A proline marks the most distinctive spot on this site, closing a short strand stretch that reads Lys-Leu-Ile-Pro. In the starting model the binder covered that stretch with a mixture of greasy and polar side chains. The target is a DUF3343 domain-containing protein from Bacillota, and the sequence may be one domain of it. The binder is a nanobody. Every structure and every binding label here came from computed models and interface scores, not from experiments.

Target sequence: MAGQGFSVFLFQSSSYALRAEKLLAQEKIRSKLIPVPRSLSSDCGVCLRTGRADKKKAIMVMEKNSLRFEQVHDLK
Starting nanobody: QVQLQESGGGLVQAGGSLRLSCAASGSLSAFQFLGWYRQAPGKLRELVAAILSSGRTLYADSVKGRFTISRDNAKNTVYLQMNSLKAEDTAVYYCNAVRTDGNELSDYWGQGTQVTVSS

Backbone model:
């Protein structure tokens, strides 16, 4: 099983995406803002990439801090 | 392999301006994301501004209205115009470039340029 890929979070706006990158860094979760992959779309054109293994922790951290994301996708 | 080289940092009084440059060793058209991050001592690196291949720009809330990112494709250079500088803008500023090939991603960073804002 390829257990160590990436996940991307899509946000309603770039403000949310930037806040999310900062929040995850504070929680010591490696992440990086990247262009939204061509297979996906979002209003702001950027998404937040995390390690696949960190997806659940990232979701919990964002929910705990009331930081809404629109979608999360695993990259193959 | 792409190399990025920042320049334009220095010491400036609060209220002043600086223009940072990031020269790329290859064509900027290869990159879908060009950005500036900054890191102050004891702080985490944070995004300051980015420009996408579409021309769309993004800014951290703390710099909106004061900083402007731009690019000059003929010179393969990205700029960050920083106006109305504040002491809290003191940091090492890093140029970042991202290229994607399908789901694969190449992430390039410069060595950084110091900006120091005295009050």
């Amino acid at each position: 099983m390829a257990g160590q890929g990436f996940s991307v979070f899509l946000f309603q706006s770039s403000s949310y995406a930037l806040r999310a990158e900062k929040l995850l860094a504070q929680e010591k979760i490696r992440s990086k803002l990247i262009p939204v992959p061509r297979s996906l779309s979002s209003d702001c054109g950027v998404c937040l990439r995390t390690g696949r293994a960190d997806k659940k922790k990232a979701i919990m951290v964002m929910e705990k801090n009331s930081l809404r994301f629109e979608q999360v996708h695993d990259l193959k | 392999q792409v190399q990025l080289q920042e320049s334009g940092g220095g010491l400036v009084q609060a209220g002043g301006s600086l223009r940072l440059s990031c020269a790329a060793s290859g064509s900027l058209s290869a990159f879908q994301f060009l950005g500036w991050y900054r890191q102050a001592p004891g702080k985490l690196r944070e995004l300051v501004a980015a420009i996408l291949s579409s021309g769309r720009t993004l800014y951290a809330d703390s710099v909106k209205g004061r900083f402007t990112i731009s690019r000059d494709n003929a010179k393969n250079t990205v700029y960050l115009q920083m106006n109305s500088l504040k002491a809290e803008d003191t940091a090492v500023y890093y140029c970042n470039a991202v290229r994607t090939d399908g789901n694969e991603l190449s992430d390039y960073w410069g060595q950084g340029t110091q900006v120091t804002v005295s009050s």

Numbering runs sequentially along each chain, so nanobody positions may differ from the usual antibody schemes. The proline is the target's Pro35, with Lys32, Leu33 and Ile34 just before it. Changes were tried in rounds, each made on the best design so far.

Round 1 made two changes, Phe33→Lys in CDR1 and Arg56→Val in CDR2. The complex between the target and the Phe33→Lys/Arg56→Val variant was predicted to bind far less tightly than the best design so far, which stayed in place. Phe33 had packed against the target's Leu33, Pro35 and Val46, while Arg56 had hydrogen-bonded to the backbone of Asp43 and packed on Cys44. The variant gave no reliable pose, so its new contacts can't be read. A likely problem is lysine's charge, set against a greasy patch with the target's own Lys32 nearby.

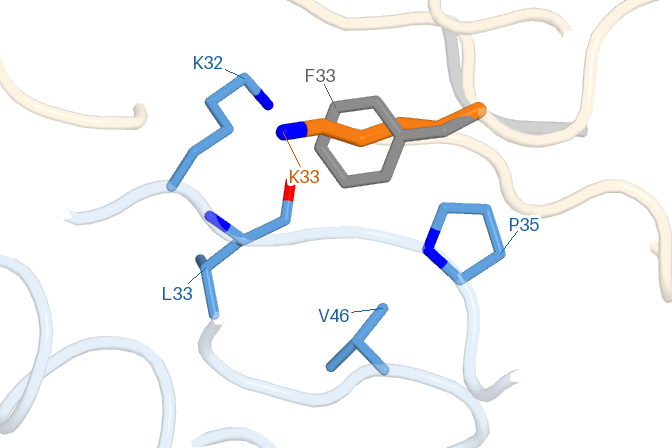
Binder Phe33→Lys laid onto the earlier pose, near target Lys32, Leu33, Pro35 and Val46; old side chain gray, new one orange, target residues blue. In every panel, a dashed line is a polar contact in that particular model; the text counts only contacts that most of the models share.

Round 2 paired Phe31→Ile in CDR1 with Arg56→Gln in CDR2. In silico, the Phe31→Ile/Arg56→Gln variant's affinity was about on par with the best design so far, and the changes were not kept. Neither Phe31 nor Ile31 had a steady target contact. Gln56 lost Arg56's contacts with Asp43 and Cys44 and only grazed Gly45, and the binder's Leu58 stopped packing on Ser14. The contacts don't explain why these losses carried no clear predicted cost.

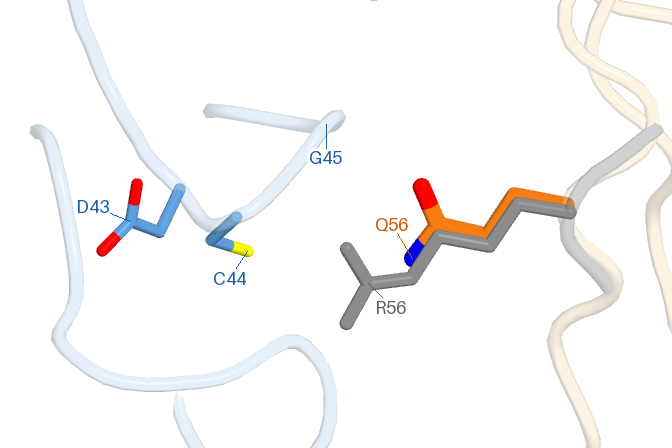
Binder Arg56→Gln with target Asp43, Cys44 and Gly45.

Round 3 combined Phe33→Trp in CDR1, Tyr59→Phe in CDR2 and Leu105→Asp in CDR3. Phe33→Trp/Tyr59→Phe/Leu105→Asp: predicted binding deteriorated sharply versus the best design so far, which was retained. Phe33 still held Leu33, Pro35 and Val46, Tyr59 touched Leu18 lightly, and Leu105 packed on Ile34. No trustworthy pose came out for the variant. Tryptophan's extra bulk may not have fitted where phenylalanine did, but the three changes can't be separated.

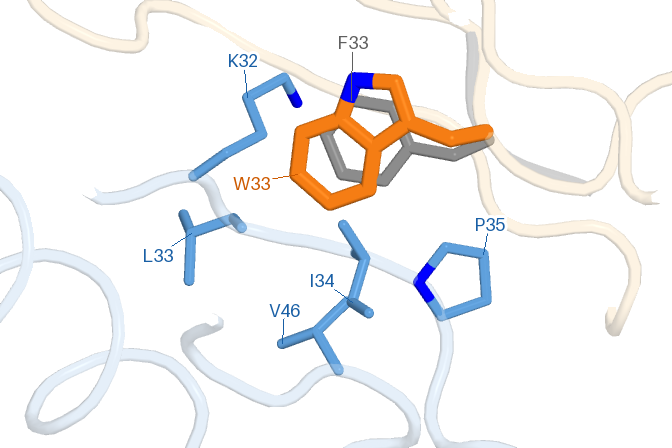
Binder Phe33→Trp laid onto the earlier pose, near target Lys32, Leu33, Ile34, Pro35 and Val46.

Round 4 changed three CDR3 residues: Val98→Ala, Asn103→Asp and Ser106→Tyr. The complex between the target and the Val98→Ala/Asn103→Asp/Ser106→Tyr variant was predicted to bind more tightly than the best design so far, and all three changes were carried forward. Ala98 kept Val98's packing on Pro35. Asn103 had only brushed Lys76, whereas Asp103 hydrogen-bonded to Ser39. Position 106 had no steady contact before or after, and the binder's Tyr37 lost its packing on Glu21. The new hydrogen bond is the clearest visible gain, though it can't be credited alone.

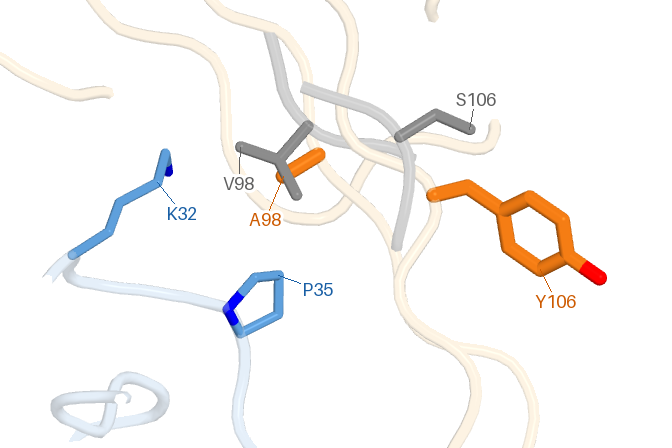
Binder Val98→Ala and Ser106→Tyr with target Lys32 and Pro35.

Round 5 tried Tyr59→Phe in CDR2 with Asn96→Leu and Thr100→Ser in CDR3. In silico, the Tyr59→Phe/Asn96→Leu/Thr100→Ser variant's affinity declined relative to the best design so far, which was kept. The binder took up a different pose. Phe59 grazed Pro35 instead of Leu18. Asn96 had hydrogen-bonded to Lys32, but Leu96 only grazed Ser14. Thr100 had packed on Pro35 and Pro37 and hydrogen-bonded to the backbone of Val36, while Ser100 packed on Arg19. One plausible cost is that leucine's side chain can't replace asparagine's hydrogen bond to Lys32.

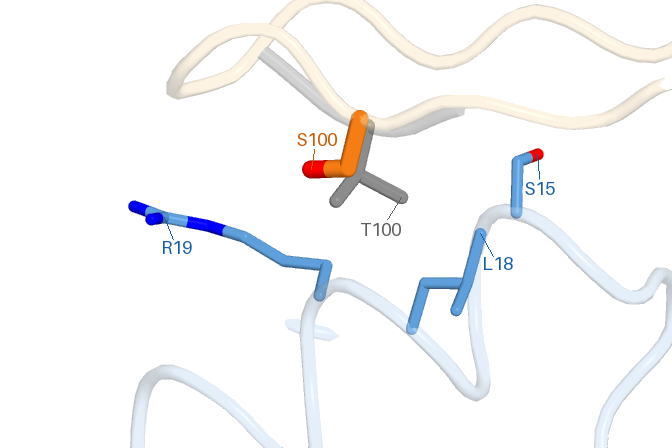
Binder Thr100→Ser near target Ser15, Leu18 and Arg19, with the old binder laid onto the new pose.

Round 6 joined Phe33→Met in CDR1, Arg56→Gln in CDR2 and Asp103→Gly in CDR3. Phe33→Met/Arg56→Gln/Asp103→Gly: predicted binding deteriorated versus the best design so far, and nothing was carried forward. Met33 kept Leu33 and Pro35 and added Ile34, but lost Val46. Gln56 hydrogen-bonded to the backbone of Cys44, where Arg56 had only grazed Asp43 and Cys44. Asp103 had hydrogen-bonded to Ser39, and Gly103 made no steady contact. Glycine has no side chain to replace that bond, which may be part of the loss.

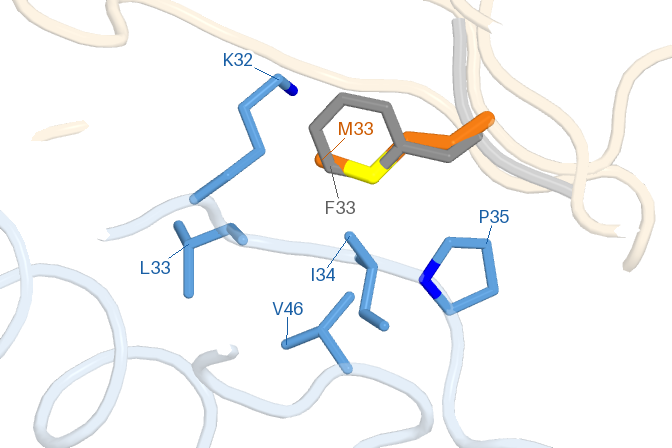
Binder Phe33→Met with target Lys32, Leu33, Ile34, Pro35 and Val46.

Round 7 brought Arg56→Gln in CDR2 together with Thr100→Val in CDR3. The complex between the target and the Arg56→Gln/Thr100→Val variant was predicted to bind more tightly than the best design so far, and both changes were kept. Gln56 now hydrogen-bonded to Ser14. Val100 kept Thr100's packing on Pro35 and Pro37 but gave up the hydrogen bond to the backbone of Val36. Tyr37 regained its packing on Glu21, while Leu58 lost Leu18. Valine's nonpolar side chain probably suits the two prolines, but the pair of changes was not split.

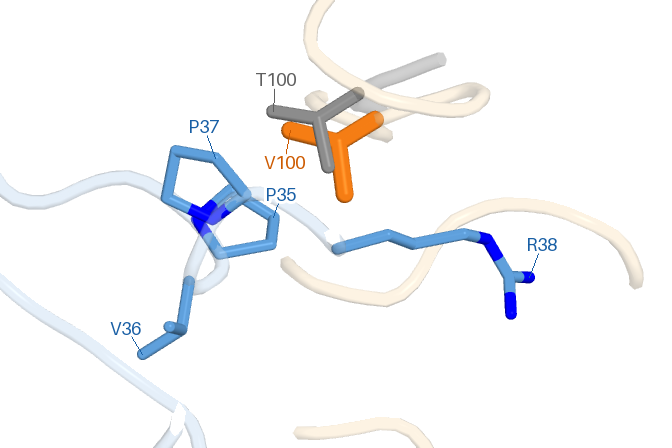
Binder Thr100→Val with target Pro35, Val36, Pro37 and Arg38.

Round 8 tested Phe33→Tyr in CDR1, Leu58→Phe in CDR2 and Asp103→Gly in CDR3. In silico, the Phe33→Tyr/Leu58→Phe/Asp103→Gly variant's affinity fell far below that of the best design so far, which stood. Phe33 had packed on Leu33, Pro35 and Val46, Leu58 on Ser14, and Asp103 had hydrogen-bonded to both the side chain and the backbone of Ser39. The variant's pose was too uncertain to interpret. Glycine again removed the group that had bonded to Ser39, a possible contribution among three changes.

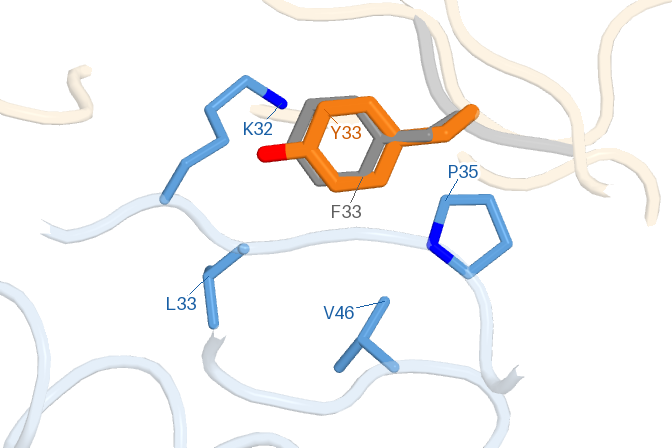
Binder Phe33→Tyr laid onto the earlier pose, near target Lys32, Leu33, Pro35 and Val46.

Round 9 made the changes Phe33→His in CDR1, and Asp103→Asn and Leu105→Asp in CDR3. Phe33→His/Asp103→Asn/Leu105→Asp: predicted binding improved over the best design so far, and all three were carried forward. The pose shifted. His33 packed on Lys32 and hydrogen-bonded to the backbone of Leu33, replacing Phe33's greasy contacts. Asn103 swapped the Ser39 bonds for packing on Gln4. Asp105 left Ile34, packed on Phe6 and formed a salt bridge with Arg30. The binder's Gln32 moved from Pro35 to Ile34 and hydrogen-bonded to Arg49, and Leu44 gained packing on Gln26, while Tyr37 lost its contacts with Glu21. The opposite charges of Asp105 and Arg30 probably helped, within this shifted pose.

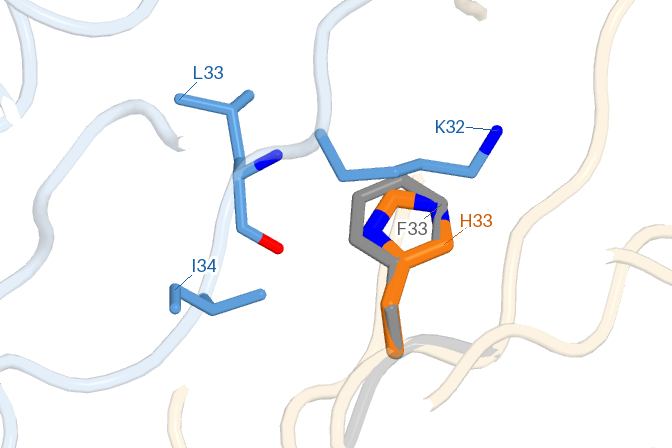
Binder Phe33→His near target Lys32, Leu33 and Ile34, with the old binder laid onto the new pose.

Round 10 changed His33→Met in CDR1, Leu52→Val in CDR2 and Asn96→Asp in CDR3. The complex between the target and the His33→Met/Leu52→Val/Asn96→Asp variant was predicted to bind far less tightly than the best design so far, which remained. His33 had its Lys32 and Leu33 contacts, Leu52 packed on Leu33, Ile34, Pro35 and Val46, and Asn96 hydrogen-bonded to Lys32. The model could not place the variant with confidence. Methionine is a poor substitute for histidine's hydrogen bond, one possible reason among three changes.

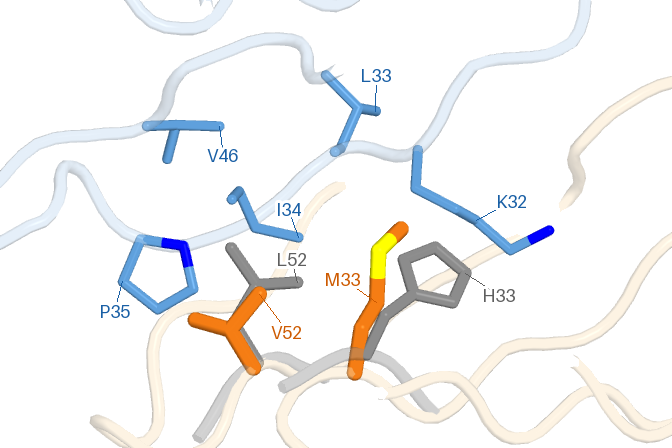
Binder His33→Met and Leu52→Val laid onto the earlier pose, near target Lys32, Leu33, Ile34, Pro35 and Val46.

Round 11 altered CDR3 twice, with Val100→Pro and Asp105→Ala. In silico, the Val100→Pro/Asp105→Ala variant's affinity dropped far below that of the best design so far, so neither change was kept. In the shifted pose Val100 had packed on Phe6 and Arg49, and Asp105 on Phe6 while pairing with Arg30. The variant yielded no dependable pose. Alanine has no charge to pair with Arg30, which may have mattered, though the proline change could equally be responsible.

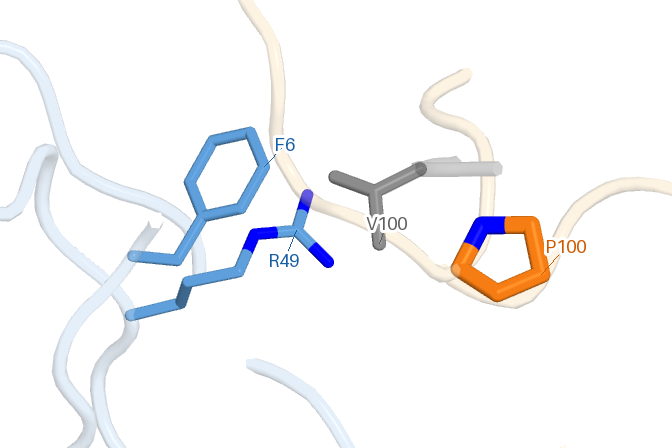
Binder Val100→Pro laid onto the earlier pose, near target Phe6 and Arg49.

Round 12 combined Leu52→Ile in CDR2 with Ala98→Ile and Gly102→Thr in CDR3. Leu52→Ile/Ala98→Ile/Gly102→Thr: predicted binding deteriorated severely versus the best design so far, which was unchanged. Leu52 had covered Leu33, Ile34, Pro35 and Val46, Ala98 had packed on Lys32, and Gly102 had brushed Phe6. The variant's placement was unreliable. The added bulk at positions 98 and 102 may have crowded the interface.

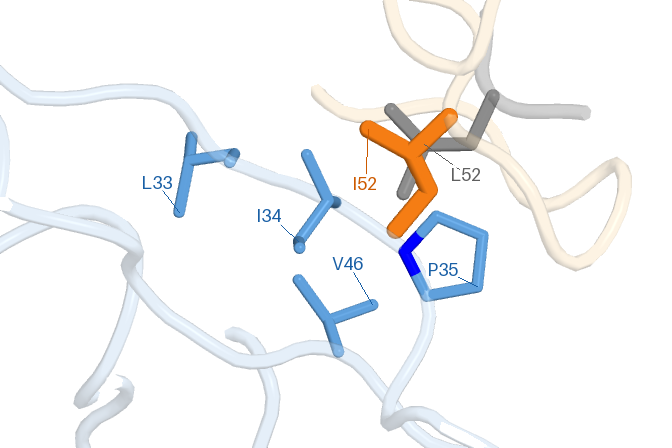
Binder Leu52→Ile laid onto the earlier pose, near target Leu33, Ile34, Pro35 and Val46.

Round 13 tried Val100→Asp and Asn103→Thr, both in CDR3. The complex between the target and the Val100→Asp/Asn103→Thr variant was predicted to bind about as tightly as the best design so far, and the changes were not adopted. Asp100 kept the packing on Phe6 and Arg49 and added a salt bridge with Arg49. Thr103 only grazed Phe6, losing Asn103's packing on Gln4. Elsewhere, Leu47 lost Glu21, Leu52 lost Leu33, and Asp107 lost its salt bridge with Arg30. The new charge pairing may have been offset by these losses.

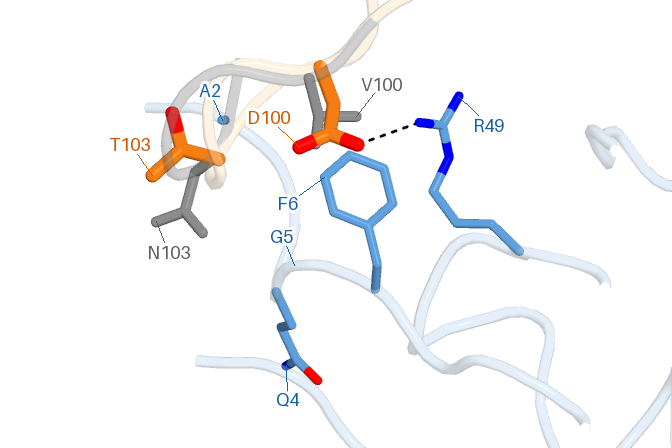
Binder Val100→Asp and Asn103→Thr with target Ala2, Gln4, Gly5, Phe6 and Arg49.

Round 14 put Leu52→Met and Leu58→Phe in CDR2 alongside Val100→Arg in CDR3. In silico, the Leu52→Met/Leu58→Phe/Val100→Arg variant's affinity declined greatly relative to the best design so far, which was kept. Leu52 had packed on Leu33, Ile34, Pro35 and Val46, Leu58 on Leu18, Leu33 and Val46, and Val100 on Phe6 and Arg49. No pose could be trusted for the variant. Arg100 would bring a positive charge towards the target's Arg49, a plausible source of repulsion.

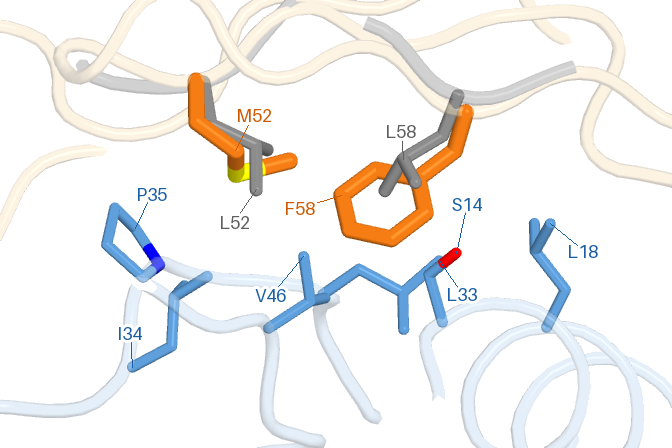
Binder Leu58→Phe and Leu52→Met laid onto the earlier pose, near target Ser14, Leu18, Leu33, Ile34, Pro35 and Val46.

Round 15 changed Asn96→Val and Asn103→Ser in CDR3. Asn96→Val/Asn103→Ser: predicted binding deteriorated versus the best design so far, and neither change was retained. Val96 merely grazed Lys32, where Asn96 had hydrogen-bonded. Ser103 grazed Phe6 instead of packing on Gln4. Asp105 gained a salt bridge with Arg49, but Gln32 lost its hydrogen bond to that arginine and Leu52 lost Leu33. Valine's nonpolar side chain can't replace the bond to Lys32, a likely part of the cost.

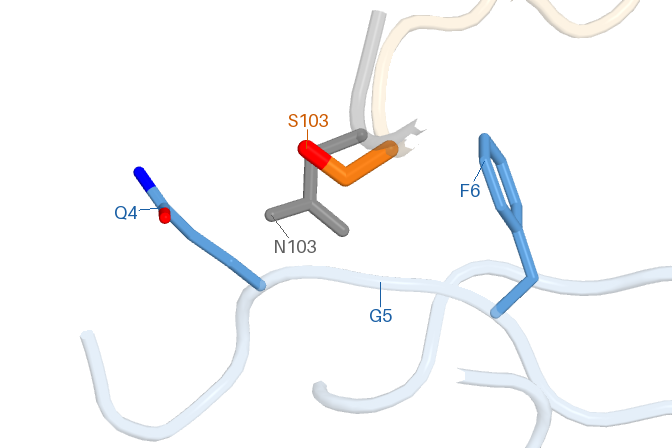
Binder Asn103→Ser with target Gln4, Gly5 and Phe6.

Round 16 joined Tyr59→Phe in CDR2 with Ala98→Gly and Val100→Glu in CDR3. The complex between the target and the Tyr59→Phe/Ala98→Gly/Val100→Glu variant was predicted to bind far less tightly than the best design so far, which held its place. Tyr59 had only grazed Leu18, Ala98 had packed on Lys32, and Val100 on Phe6 and Arg49. The variant had no well-defined pose. The contacts don't explain the size of the drop, especially as a negative charge at position 100 had been tolerated in round 13.

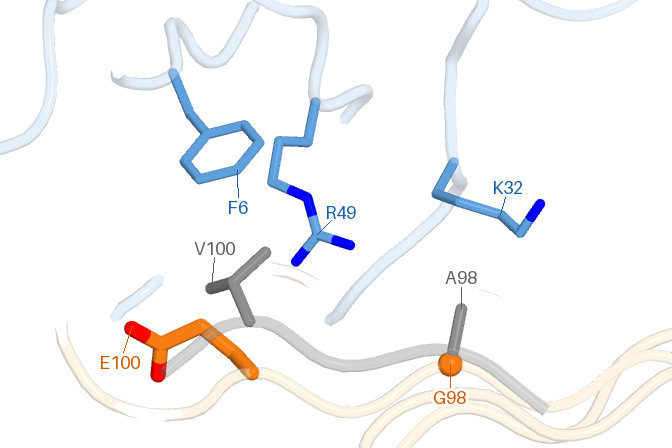
Binder Val100→Glu and Ala98→Gly laid onto the earlier pose, near target Phe6, Lys32 and Arg49.

Round 17 made the changes His33→Asn in CDR1, Leu52→Asp in CDR2 and Arg99→Phe in CDR3. In silico, the His33→Asn/Leu52→Asp/Arg99→Phe variant's affinity was far poorer than that of the best design so far, and none of the changes was kept. His33 had held Lys32 and the Leu33 backbone, Leu52 had covered the greasy strand and Val46, and Arg99 had only grazed Arg49. The variant's pose was again unresolved. A charged aspartate probably suits that greasy surface badly, although the other two changes may have contributed.

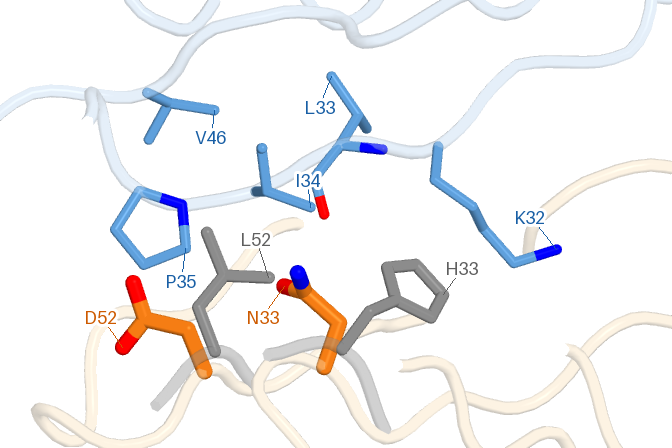
Binder His33→Asn and Leu52→Asp laid onto the earlier pose, near target Lys32, Leu33, Ile34, Pro35 and Val46.

The overall best was the design from round 9, predicted to bind far more tightly than the start. It differs from the start by Phe33→His, Arg56→Gln, Val98→Ala, Thr100→Val, Leu105→Asp and Ser106→Tyr. Position 103 went to aspartate and back to asparagine.

Final nanobody: QVQLQESGGGLVQAGGSLRLSCAASGSLSAFQHLGWYRQAPGKLRELVAAILSSGQTLYADSVKGRFTISRDNAKNTVYLQMNSLKAEDTAVYYCNAARVDGNEDYDYWGQGTQVTVSS

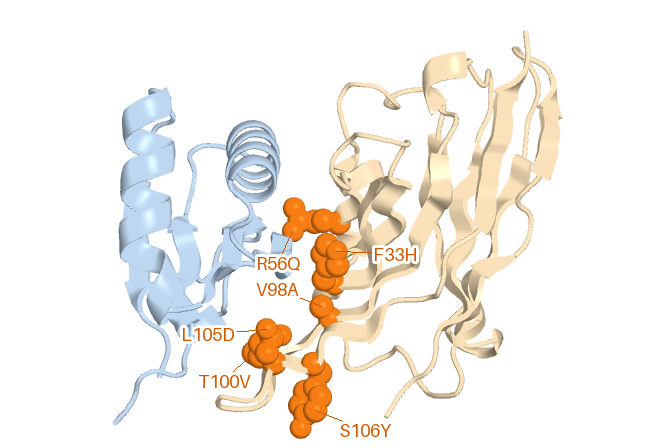
The whole final complex, target pale blue and binder pale orange, with the side chains that differ from the start as orange spheres.

The predictions favor a binder that joins a greasy centre to polar and charged contacts around it. Leu52 lies over the target's Leu33, Ile34, Pro35 and Val46. Valine, isoleucine, methionine and aspartate there all came with large predicted losses, so leucine is the safest choice, although none was tested alone. Leu58 adds greasy contact beside it, and phenylalanine appeared there only in failed combinations.

Lys32 appears to want a polar partner. Asn96 supplies one, and leucine, aspartate and valine at that position all accompanied losses. Position 33 depends on the pose: phenylalanine served the earlier one and histidine the final one, while lysine, tryptophan, methionine, tyrosine and asparagine came only with declines. Alanine at position 98 is small enough to sit on Lys32, and both glycine and isoleucine there accompanied large drops.

The target's arginines favor negative charge, but placement matters. Asp105 pairs with Arg30 in the final pose, yet the same residue failed alongside Trp33 in the earlier one. Asp107 also pairs with Arg30 and Lys32, and was never varied. At position 100, valine works and aspartate looked comparable, whereas proline, arginine and glutamate appeared only in sharp declines. Asn103 packs on Gln4, and threonine was tolerated there. Gln56 gave mixed results and is best seen as permitted, not required.

The main things to avoid are charge over the greasy strand, positive charge near Arg49, and the loss of Asn96's polar group. Most changes were tested in combination, so single changes at these positions would be the most informative next test.